Engineer: The site on this putative HNH endonuclease mixes greasy and aromatic side chains with charged ones, lysines especially. How does a nanobody cover the oily patches without burying a charge unpaired? Both chains are numbered sequentially, with no antibody scheme.

Target: MLTQEYLKSILDYDPLTGVFTWKYREGGSKSWNTRRAGKVAGSKFKNGYVYISLGGKTLLAHRLAYLYMTDKLPSEVDHKNHIRNDNRWCNLRASNGYINSRNQKLRNTNTSGHNGVYWNKAREKWHVRIGYKGKNLHGGYFKEKEDAIKARKELNSKLGYFESHGQ

Starting nanobody: EVQLQASGGGLVQAGGSLRLSCAASRSLSDSWLWGWYRQAPGKQRELVASILPFDITNYPDSVKGRFAISRDNAENTVYLQMNSLKPEDTAVYYCNTWHVLEGDFWGQGTQVTVSS

Modelled complex:
């Protein structure tokens, strides 16, 4: 059902930016084309991945990118730089499955609910940092863990705002 | 405290160009996030460009390829180069800077009017 030909009929994928865009649908509803044609397809979810809704299903954009470029859908597709919403073609690789997925999941969740907030021993403070588009952005140092968590949340929200509005 | 001064607006014909400037009252480190926003009458304010640390930029589709944000740290100034202007770009343009420890600072708006 899901084929390269179908994807290319409804979406444009730019391998240099990693962004999918909806195509104009001949014979499609005027309302849909007005709202969607030419617009960025997909949304960033809380887990960091971009998803695209197709045919009532919500599908991972990086897997769709691989199918779009190769007409093959491997069991797993990884982000080389471990940034889940960086879907540029140069950043995607087919992976040999379970071990890579488990390792990526463990790395992404290894701080157990405190992602982006780390104790800095030399400064005796909590350090905020967030990976964004291949860079580590620094959110400051905080004496209290709770202030660092708040700052991380605010920085993450601000980065998410720029990401979603920079479509 | 940071004060921002936006300038460079004006009247221009469709297809023309303008360059907006936003000067900060003091030197800001590269950890500050910058944005240009616009608001047309009866519309919500919307982001049109952002520049983040490492010169990471973001643009909405409505202006991508036509607008370019840049930073000159020696001048404490952020620019918005606006090319191929359309009547729908008519709005008051605002610059903003943000730091996680200090919050948002906004410049006063500068009017951009694009006539056909």
């Amino acid at each position: 059902m899901l084929t390269q030909e179908y994807l290319k009929s409804i979406l444009d994928y730019d391998p240099l930016t990693g962004v999918f865009t909806w195509k104009y649908r001949e014979g499609g509803s005027k309302s849909w084309n007005t709202r969607r044609a030419g617009k960025v397809a997909g949304s960033k979810f809380k887990n960091g991945y971009v998803y695209i809704s197709l045919g009532g299903k919500t599908l991972l954009a990086h897997r769709l990118a691989y199918l779009y470029m190769t007409d093959k859908l491997p069991s797993e597709v990884d982000h080389k730089n471990h940034i889940r919403n960086d879907n540029r073609w140069c950043n995607l690789r087919a992976s040999n499955g379970y071990i890579n997925s488990r390792n990526q999941k463990l790395r992404n969740t290894n701080t157990s609910g405190h992602n982006g907030v780390y104790w800095n021993k030399a400064r005796e403070k909590w350090h905020v940092r967030i990976g964004y588009k291949g860079k580590n952005l620094h959110g400051g140092y905080f004496k209290e863990k709770e202030d660092a968590i708040k700052a991380r949340k605010e920085l993450n929200s601000k980065l998410g705002y720029f990401e979603s509005h920079g479509q | 405290e940071v004060q921002l001064q936006a300038s460079g607006g004006g009247l221009v014909q469709a297809g023309g160009s303008l360059r907006l400037s936003c000067a900060a009252s003091r030197s800001l480190s590269d950890s500050w996030l910058w944005g240009w926003y616009r608001q047309a009458p009866g519309k919500q304010r919307e982001l049109v460009a952002s520049i983040l640390p490492f010169d990471i930029t973001n643009y909405p589709d409505s202006v991508k390829g036509r607008f370019a944000i840049s930073r000159d740290n020696a001048e404490n100034t952020v620019y918005l180069q606006m090319n191929s202007l359309k009547p729908e770009d008519t709005a008051v343009y605002y610059c903003n800077t943000w730091h996680v420890l200090e919050g948002d600072f906004w410049g006063q708006g500068t009017q951009v009017t694009v006539s056909s």

Analyst: Every structure and binding outcome here is computed, and none is measured. At the start, the binder's CDR2 lies against target Tyr132, Lys133, Lys135, Leu137 and Phe162, while its CDR3 meets Phe142 and the helix carrying Lys158. Each step mutates the running best, initially this nanobody.

Engineer: Sort arginine in place of Asn58, with phenylalanine in place of Leu101: stronger binder, weaker binder or no change?

Analyst: Weaker, by prediction. Binder Asn58 hydrogen-bonds to target Lys133 and touches Phe162, while Leu101 rests on target Phe142. The variant has no reliable pose. Arginine may repel the lysine, but the two mutations can't be separated.

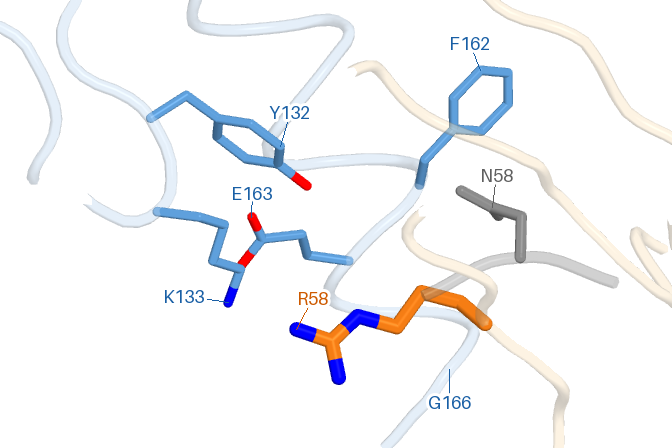
Arginine in place of Asn58 near target Lys133 and Phe162, with the old side chain gray, the new one orange and target residues blue. Only one of the repeated predictions is pictured each time, with dashes for its possible hydrogen bonds; the text goes by what most predictions agree on, which may be fewer bonds.

Engineer: Does serine in place of Tyr59 reduce affinity?

Analyst: No, predicted affinity stays about level, and Tyr59 is kept. This CDR2 tyrosine only grazes the target's tail, His165 to Gln167. Serine makes a backbone-to-backbone hydrogen bond with Gly166, so the ring seems to add little.

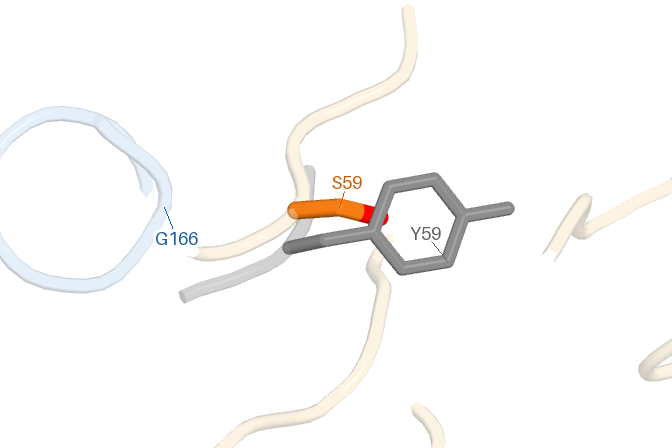
Serine in place of Tyr59, beside target Gly166.

Engineer: With asparagine in place of Ser50 and leucine in place of Asn58, would the binder hold on more firmly?

Analyst: No, less firmly in the model. Both original residues touch target Phe162, and leucine cannot reproduce Asn58's hydrogen bond to Lys133. That may matter, though no dependable pose emerges to check it.

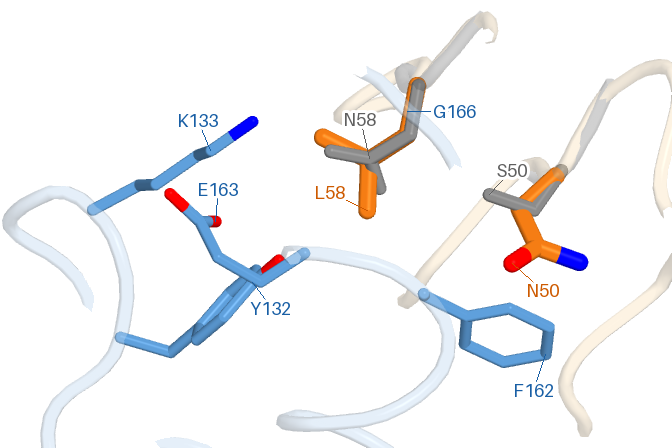
Asparagine at 50 and leucine at 58, overlaid near target Lys133 and Phe162.

Engineer: Stronger, weaker or unchanged for valine in place of Leu52?

Analyst: Much stronger, by prediction, and it becomes the running best. Leucine lies against target Tyr132 and Phe162; valine keeps both and adds Leu159. The pose shifts, giving binder Tyr59 a backbone hydrogen bond to target His165, which binder Pro60 now touches too. The shorter side chain probably lets the surfaces settle together.

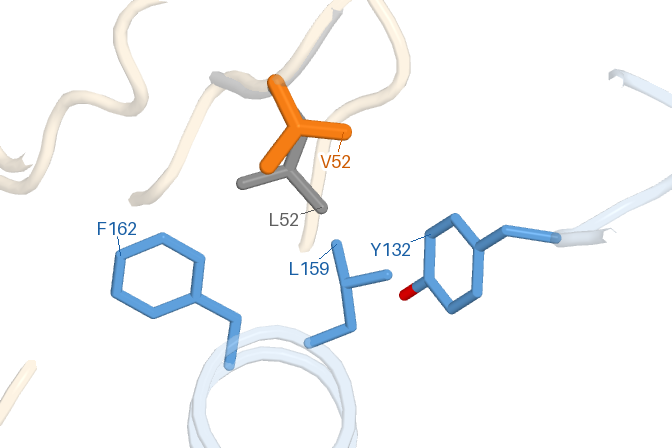
Valine in place of Leu52 among target Tyr132, Leu159 and Phe162, with the old binder overlaid.

Engineer: Does isoleucine in place of Pro53 lower affinity?

Analyst: Yes, predicted affinity falls sharply. Proline sits against target Leu137, and the variant finds no convincing placement. Isoleucine is greasy too, so proline's restraint on the CDR2 backbone may be what counts.

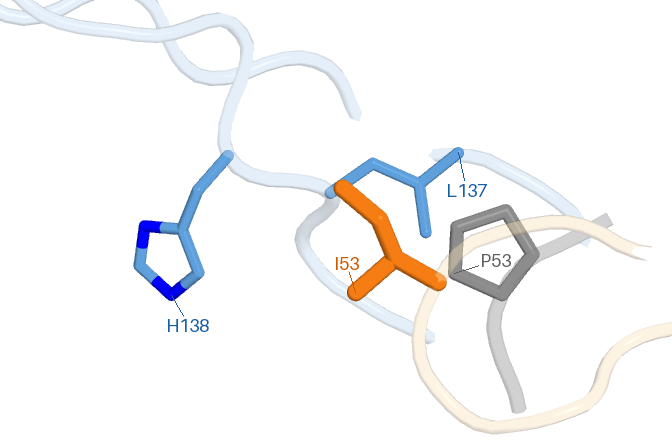
Isoleucine in place of Pro53, near target Leu137 and His138.

Engineer: Would serine in place of Leu33 and isoleucine in place of Leu101 give a firmer hold?

Analyst: No, a far looser one is predicted. Leu33, in CDR1, leans on target Lys158 and Phe162, and Leu101 on Phe142. Serine gives up greasy surface and isoleucine moves a branch, but with the pose uncertain, neither can be singled out.

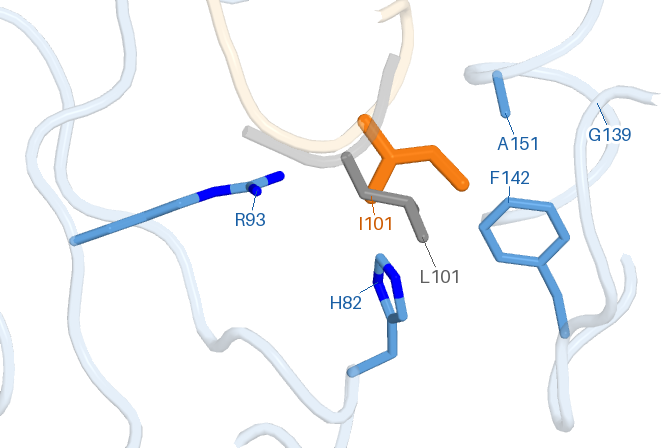
Isoleucine in place of Leu101, overlaid near target Phe142 and Ala151.

Engineer: Where do tryptophan in place of Phe54 and phenylalanine in place of Asn58 fall?

Analyst: Much weaker, in the prediction. Binder Phe54 covers target Lys135 and Leu137, and Asn58 by now hydrogen-bonds to both Tyr132 and Lys133. No trustworthy pose remains. Added bulk and the loss of a polar group are both plausible causes.

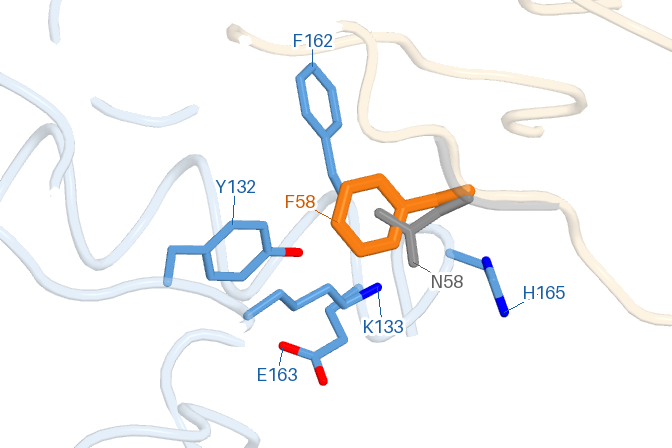
Phenylalanine in place of Asn58, overlaid near target Tyr132, Lys133 and Phe162.

Engineer: Is affinity reduced by methionine in place of Leu33, with tryptophan in place of both Ser50 and Ile56?

Analyst: Yes, computed affinity drops steeply. Leu33 and Ser50 both meet target Phe162, while Ile56 lies along Tyr132 and Lys133. The model cannot place this variant with confidence; two tryptophans may simply overfill the space.

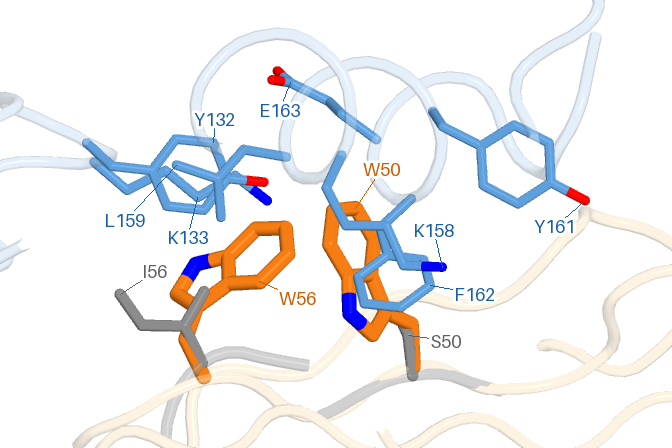
Tryptophans at 50 and 56, overlaid near target Tyr132, Lys133 and Phe162.

Engineer: Would asparagine in place of Ser31, histidine in place of Phe54 and glutamate in place of Asn58 tighten the grip?

Analyst: Yes, the modelled grip is firmer, and all three carry forward. Glu58 trades asparagine's hydrogen bonds for a salt bridge with target Lys133, and touches Phe162 and Glu163. His54 keeps Lys135, leaves Leu137 to binder Val52 and Pro53, and hydrogen-bonds to the target backbone at Asn136. Asn31 brushes target His138, where serine had no steady partner. Charge pairing is an appealing explanation, but no mutation is tested alone.

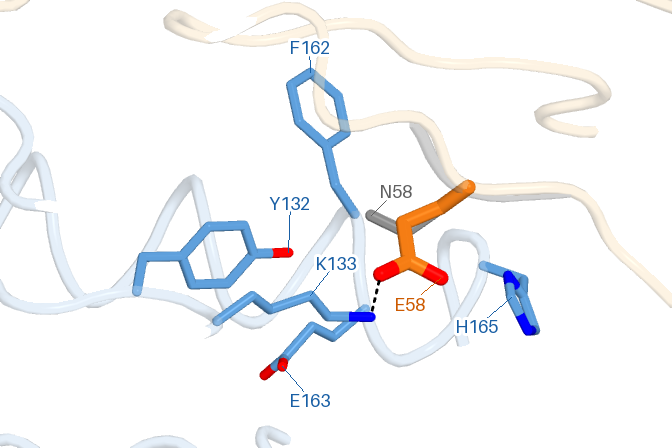
Glutamate in place of Asn58 near target Lys133, Phe162 and Glu163, with the old binder overlaid.

Engineer: Which bin for tyrosine in place of Ser50: stronger, weaker or unchanged?

Analyst: Far weaker, the model says. Tyrosine keeps serine's contact with target Phe162 and adds a hydrogen bond to Tyr132, but binder Tyr59 and Pro60 lose their hold on target His165. The ring probably props that edge of the interface open.

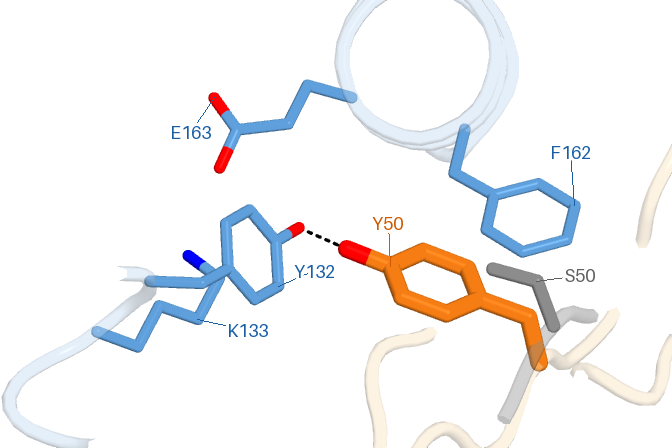
Tyrosine in place of Ser50, near target Tyr132 and Phe162.

Engineer: Do arginine in place of Leu101 and phenylalanine in place of Glu102 reduce affinity?

Analyst: No, they raise predicted affinity, and both join the running best. Arg101 gives up leucine's contact with target Phe142 and only skims target Asn47 and Arg84. Phe102 lightly brushes target Lys46 to Gly48 and Arg84, where glutamate had no steady contact. Binder Asn31 settles on target His138, but binder Asp104 loses its salt bridge to Lys158. These contacts don't explain the gain.

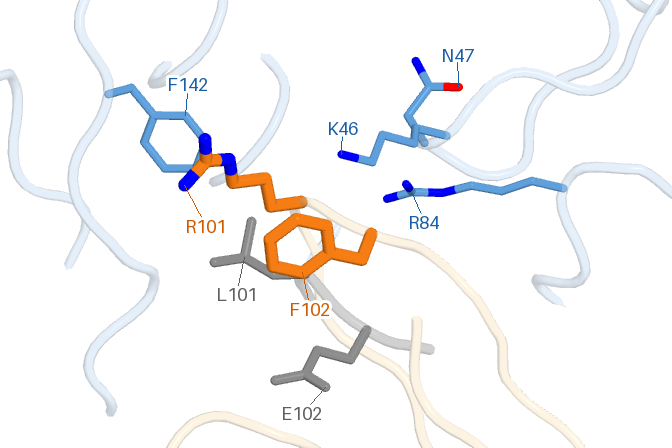
Arginine at 101 and phenylalanine at 102, with target Lys46, Asn47, Arg84 and Phe142.

Engineer: With phenylalanine in place of Leu33 and threonine in place of Ile56, is the hold firmer?

Analyst: No, it is expected to be much looser. Leu33 touches target Phe162, and Ile56 spans Tyr132, Lys133 and Lys135. Threonine offers those side chains less hydrocarbon, and phenylalanine may crowd its spot, but no credible pose shows which matters.

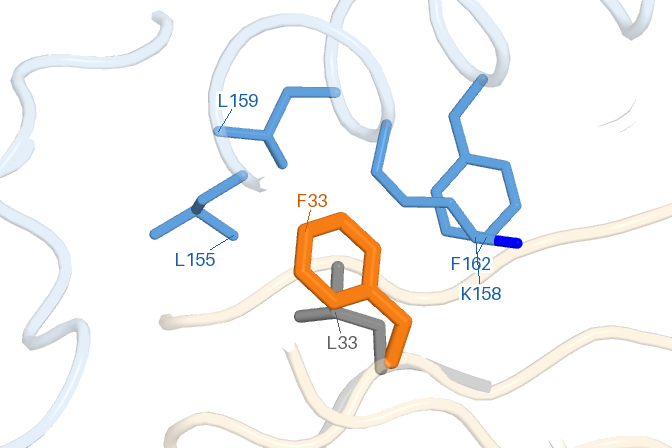
Phenylalanine in place of Leu33, overlaid near target Leu155, Lys158, Leu159 and Phe162.

Engineer: How would you sort leucine in place of Val52, restoring the original residue?

Analyst: As a weaker binder, by prediction. Valine reaches target Tyr132, Leu137, Leu159 and Phe162, whereas leucine keeps only the aromatics. Binder Glu58 also slips off Phe162 and Glu163, although Asp104 regains its salt bridge. Valine is thus favored in both backgrounds, probably for its compact shape.

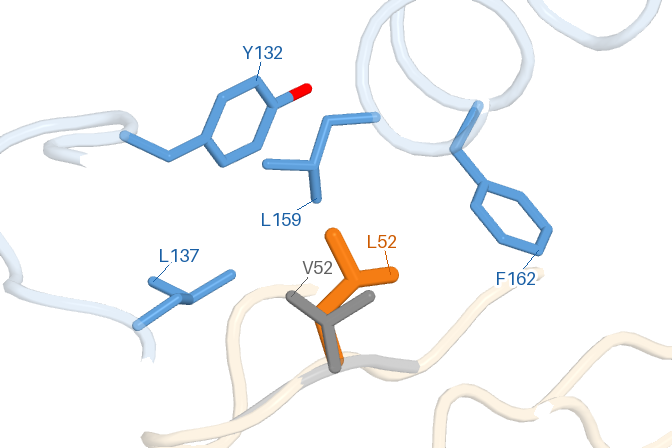
Leucine in place of Val52, among target Tyr132, Leu137, Leu159 and Phe162.

Engineer: Does affinity fall with leucine in place of Ser50, methionine in place of Glu58 and glutamate in place of Gly103?

Analyst: Yes, heavily in the prediction, with no settled pose. Leucine adds bulk by target Phe162, methionine cannot form the Lys133 salt bridge, and glutamate adds a side chain where glycine skims target Asn47 and Arg84. Any of these could contribute.

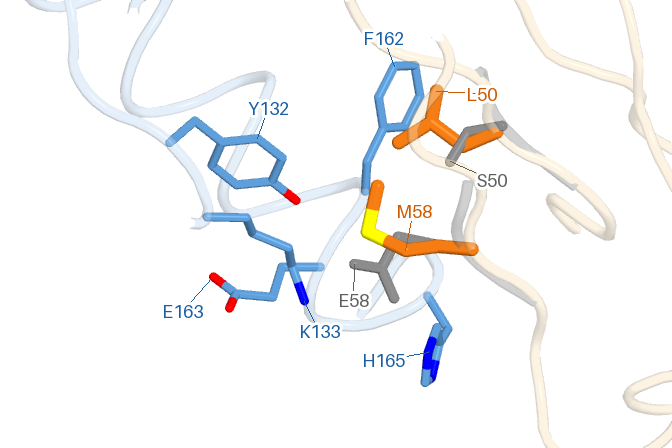
Leucine at 50 and methionine at 58, overlaid near target Lys133 and Phe162.

Engineer: Would phenylalanine in place of Leu33, arginine in place of Ser50 and alanine in place of Val100 hold the target better?

Analyst: No, far less firmly, as modelled. Phe33 moves to target Leu137, Leu155, Lys158 and Leu159, and Arg50 hydrogen-bonds to the backbone of the last two. Both positions lose Phe162, as does binder Val52. Ala100 keeps target Ala151 and adds Gly139, but lacks valine's backbone hydrogen bond to target Arg84. The new contacts apparently don't repay the rearrangement around Phe162.

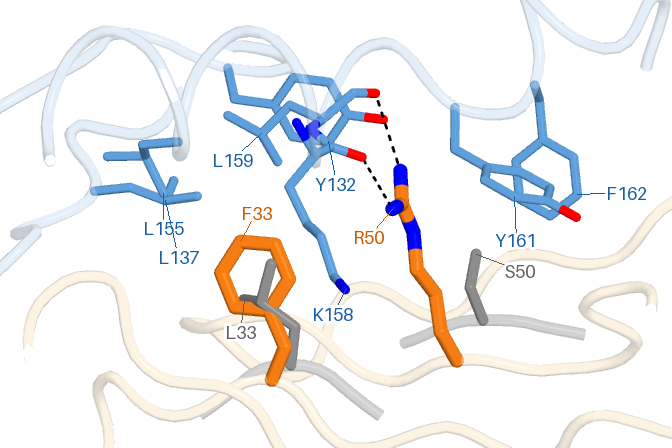
Phenylalanine at 33 and arginine at 50, near target Lys158, Leu159 and Phe162.

Engineer: Stronger, weaker or the same with glycine in place of Pro53 and asparagine in place of Glu58?

Analyst: Predicted to be much weaker. Glycine loses proline's contact with target Leu137, and Asn58 offers Lys133 a hydrogen bond instead of a salt bridge. Binder His54 releases target Lys135 and Asn136, though binder Asp55 and Asp104 gain salt bridges. A floppier loop and weaker charge pairing may both play a part.

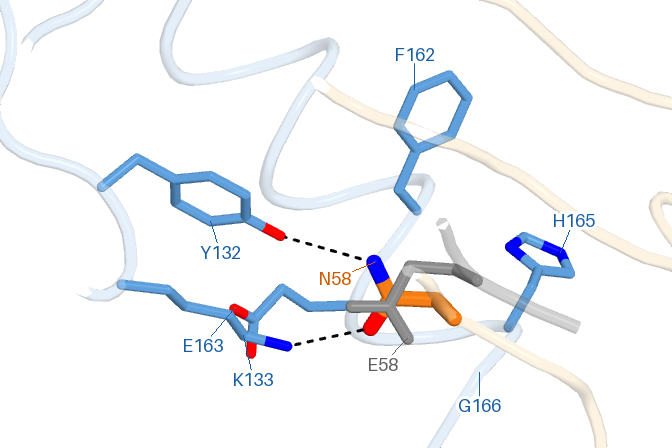
Asparagine in place of Glu58, near target Lys133, Phe162 and Glu163.

Engineer: Do threonine in place of Ile56, isoleucine in place of Glu58 and methionine in place of Arg101 cost affinity?

Analyst: Yes, a great deal of predicted affinity. The mutations shrink the side chain against target Tyr132, Lys133 and Lys135, remove Lys133's acidic partner, and replace an arginine that hardly touches the target. Without a reliable pose, blame stays unassigned.

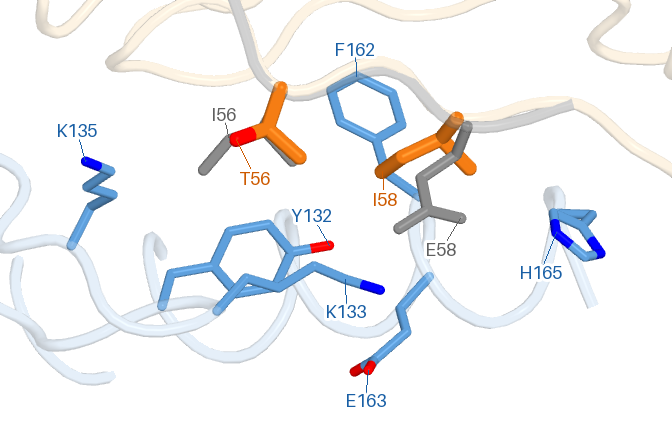
Threonine at 56 and isoleucine at 58, overlaid near target Tyr132, Lys133 and Lys135.

Engineer: Would valine in place of Gly103 make the hold firmer?

Analyst: No, the computed hold is far weaker. Glycine grazes target Asn47 and Arg84, while valine has no lasting contact. Binder Val100 loses its backbone hydrogen bond to target Arg84, and binder Trp106 leaves target Ile83, even as Asp104 regains Lys158. Glycine may permit a CDR3 shape that valine resists.

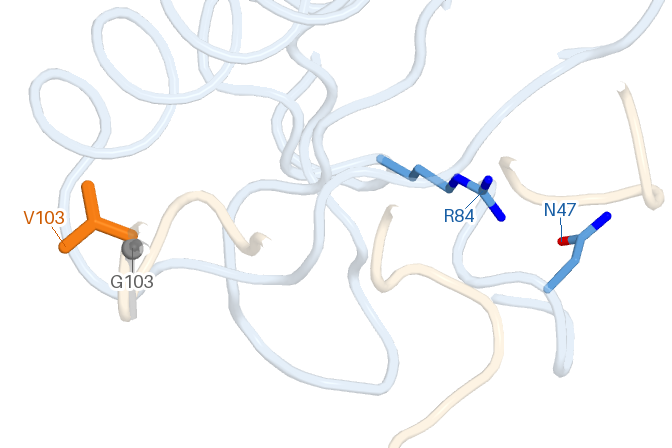
Valine in place of Gly103, near target Asn47 and Arg84.

Engineer: Which design comes out best overall?

Analyst: The one carrying Asn31, Val52, His54, Glu58, Arg101 and Phe102. It is predicted to bind far better than the start, with moderate confidence in its interface.

Final nanobody: EVQLQASGGGLVQAGGSLRLSCAASRSLSDNWLWGWYRQAPGKQRELVASIVPHDITEYPDSVKGRFAISRDNAENTVYLQMNSLKPEDTAVYYCNTWHVRFGDFWGQGTQVTVSS

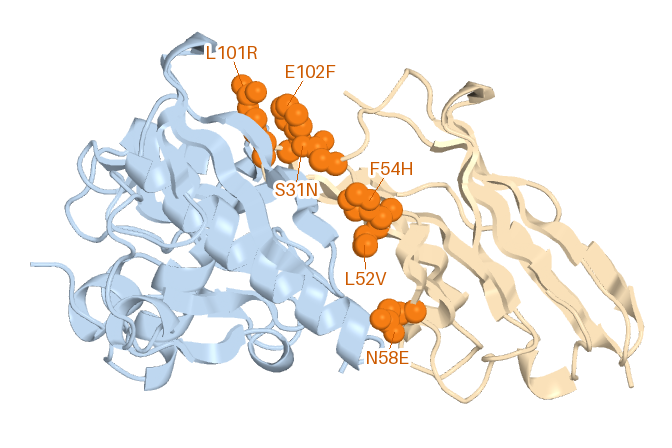
The final complex, with the target pale blue, the binder pale orange and side chains that differ from the start as orange spheres.

Engineer: So what does this target want from a binder?

Analyst: The predictions favor a close fit around target Phe162, made by binder Leu33, framework Leu47, a small Ser50 and a compact, greasy Val52, which has the clearest support. Along the target stretch from Tyr132 to Leu137, they favor rigid Pro53, hydrogen-bonding His54, hydrophobic Ile56 and acidic Glu58 facing Lys133, though the last three were changed only in combinations.

At the edges, binder Tyr59 and Pro60 hold target His165, Trp98 lies on the Lys158 helix, and Val100's backbone meets target Arg84. Gly103 is favored, as is the pair Arg101 and Phe102, for unclear reasons.

The predictions argue against bulk at binder positions 50 and 52, replacing Pro53 or Gly103, and, less certainly, a greasy or positive residue at 58. They also warn against chasing single bonds: the salt bridge from binder Asp104 to target Lys158 repeatedly returns in designs predicted to bind more weakly.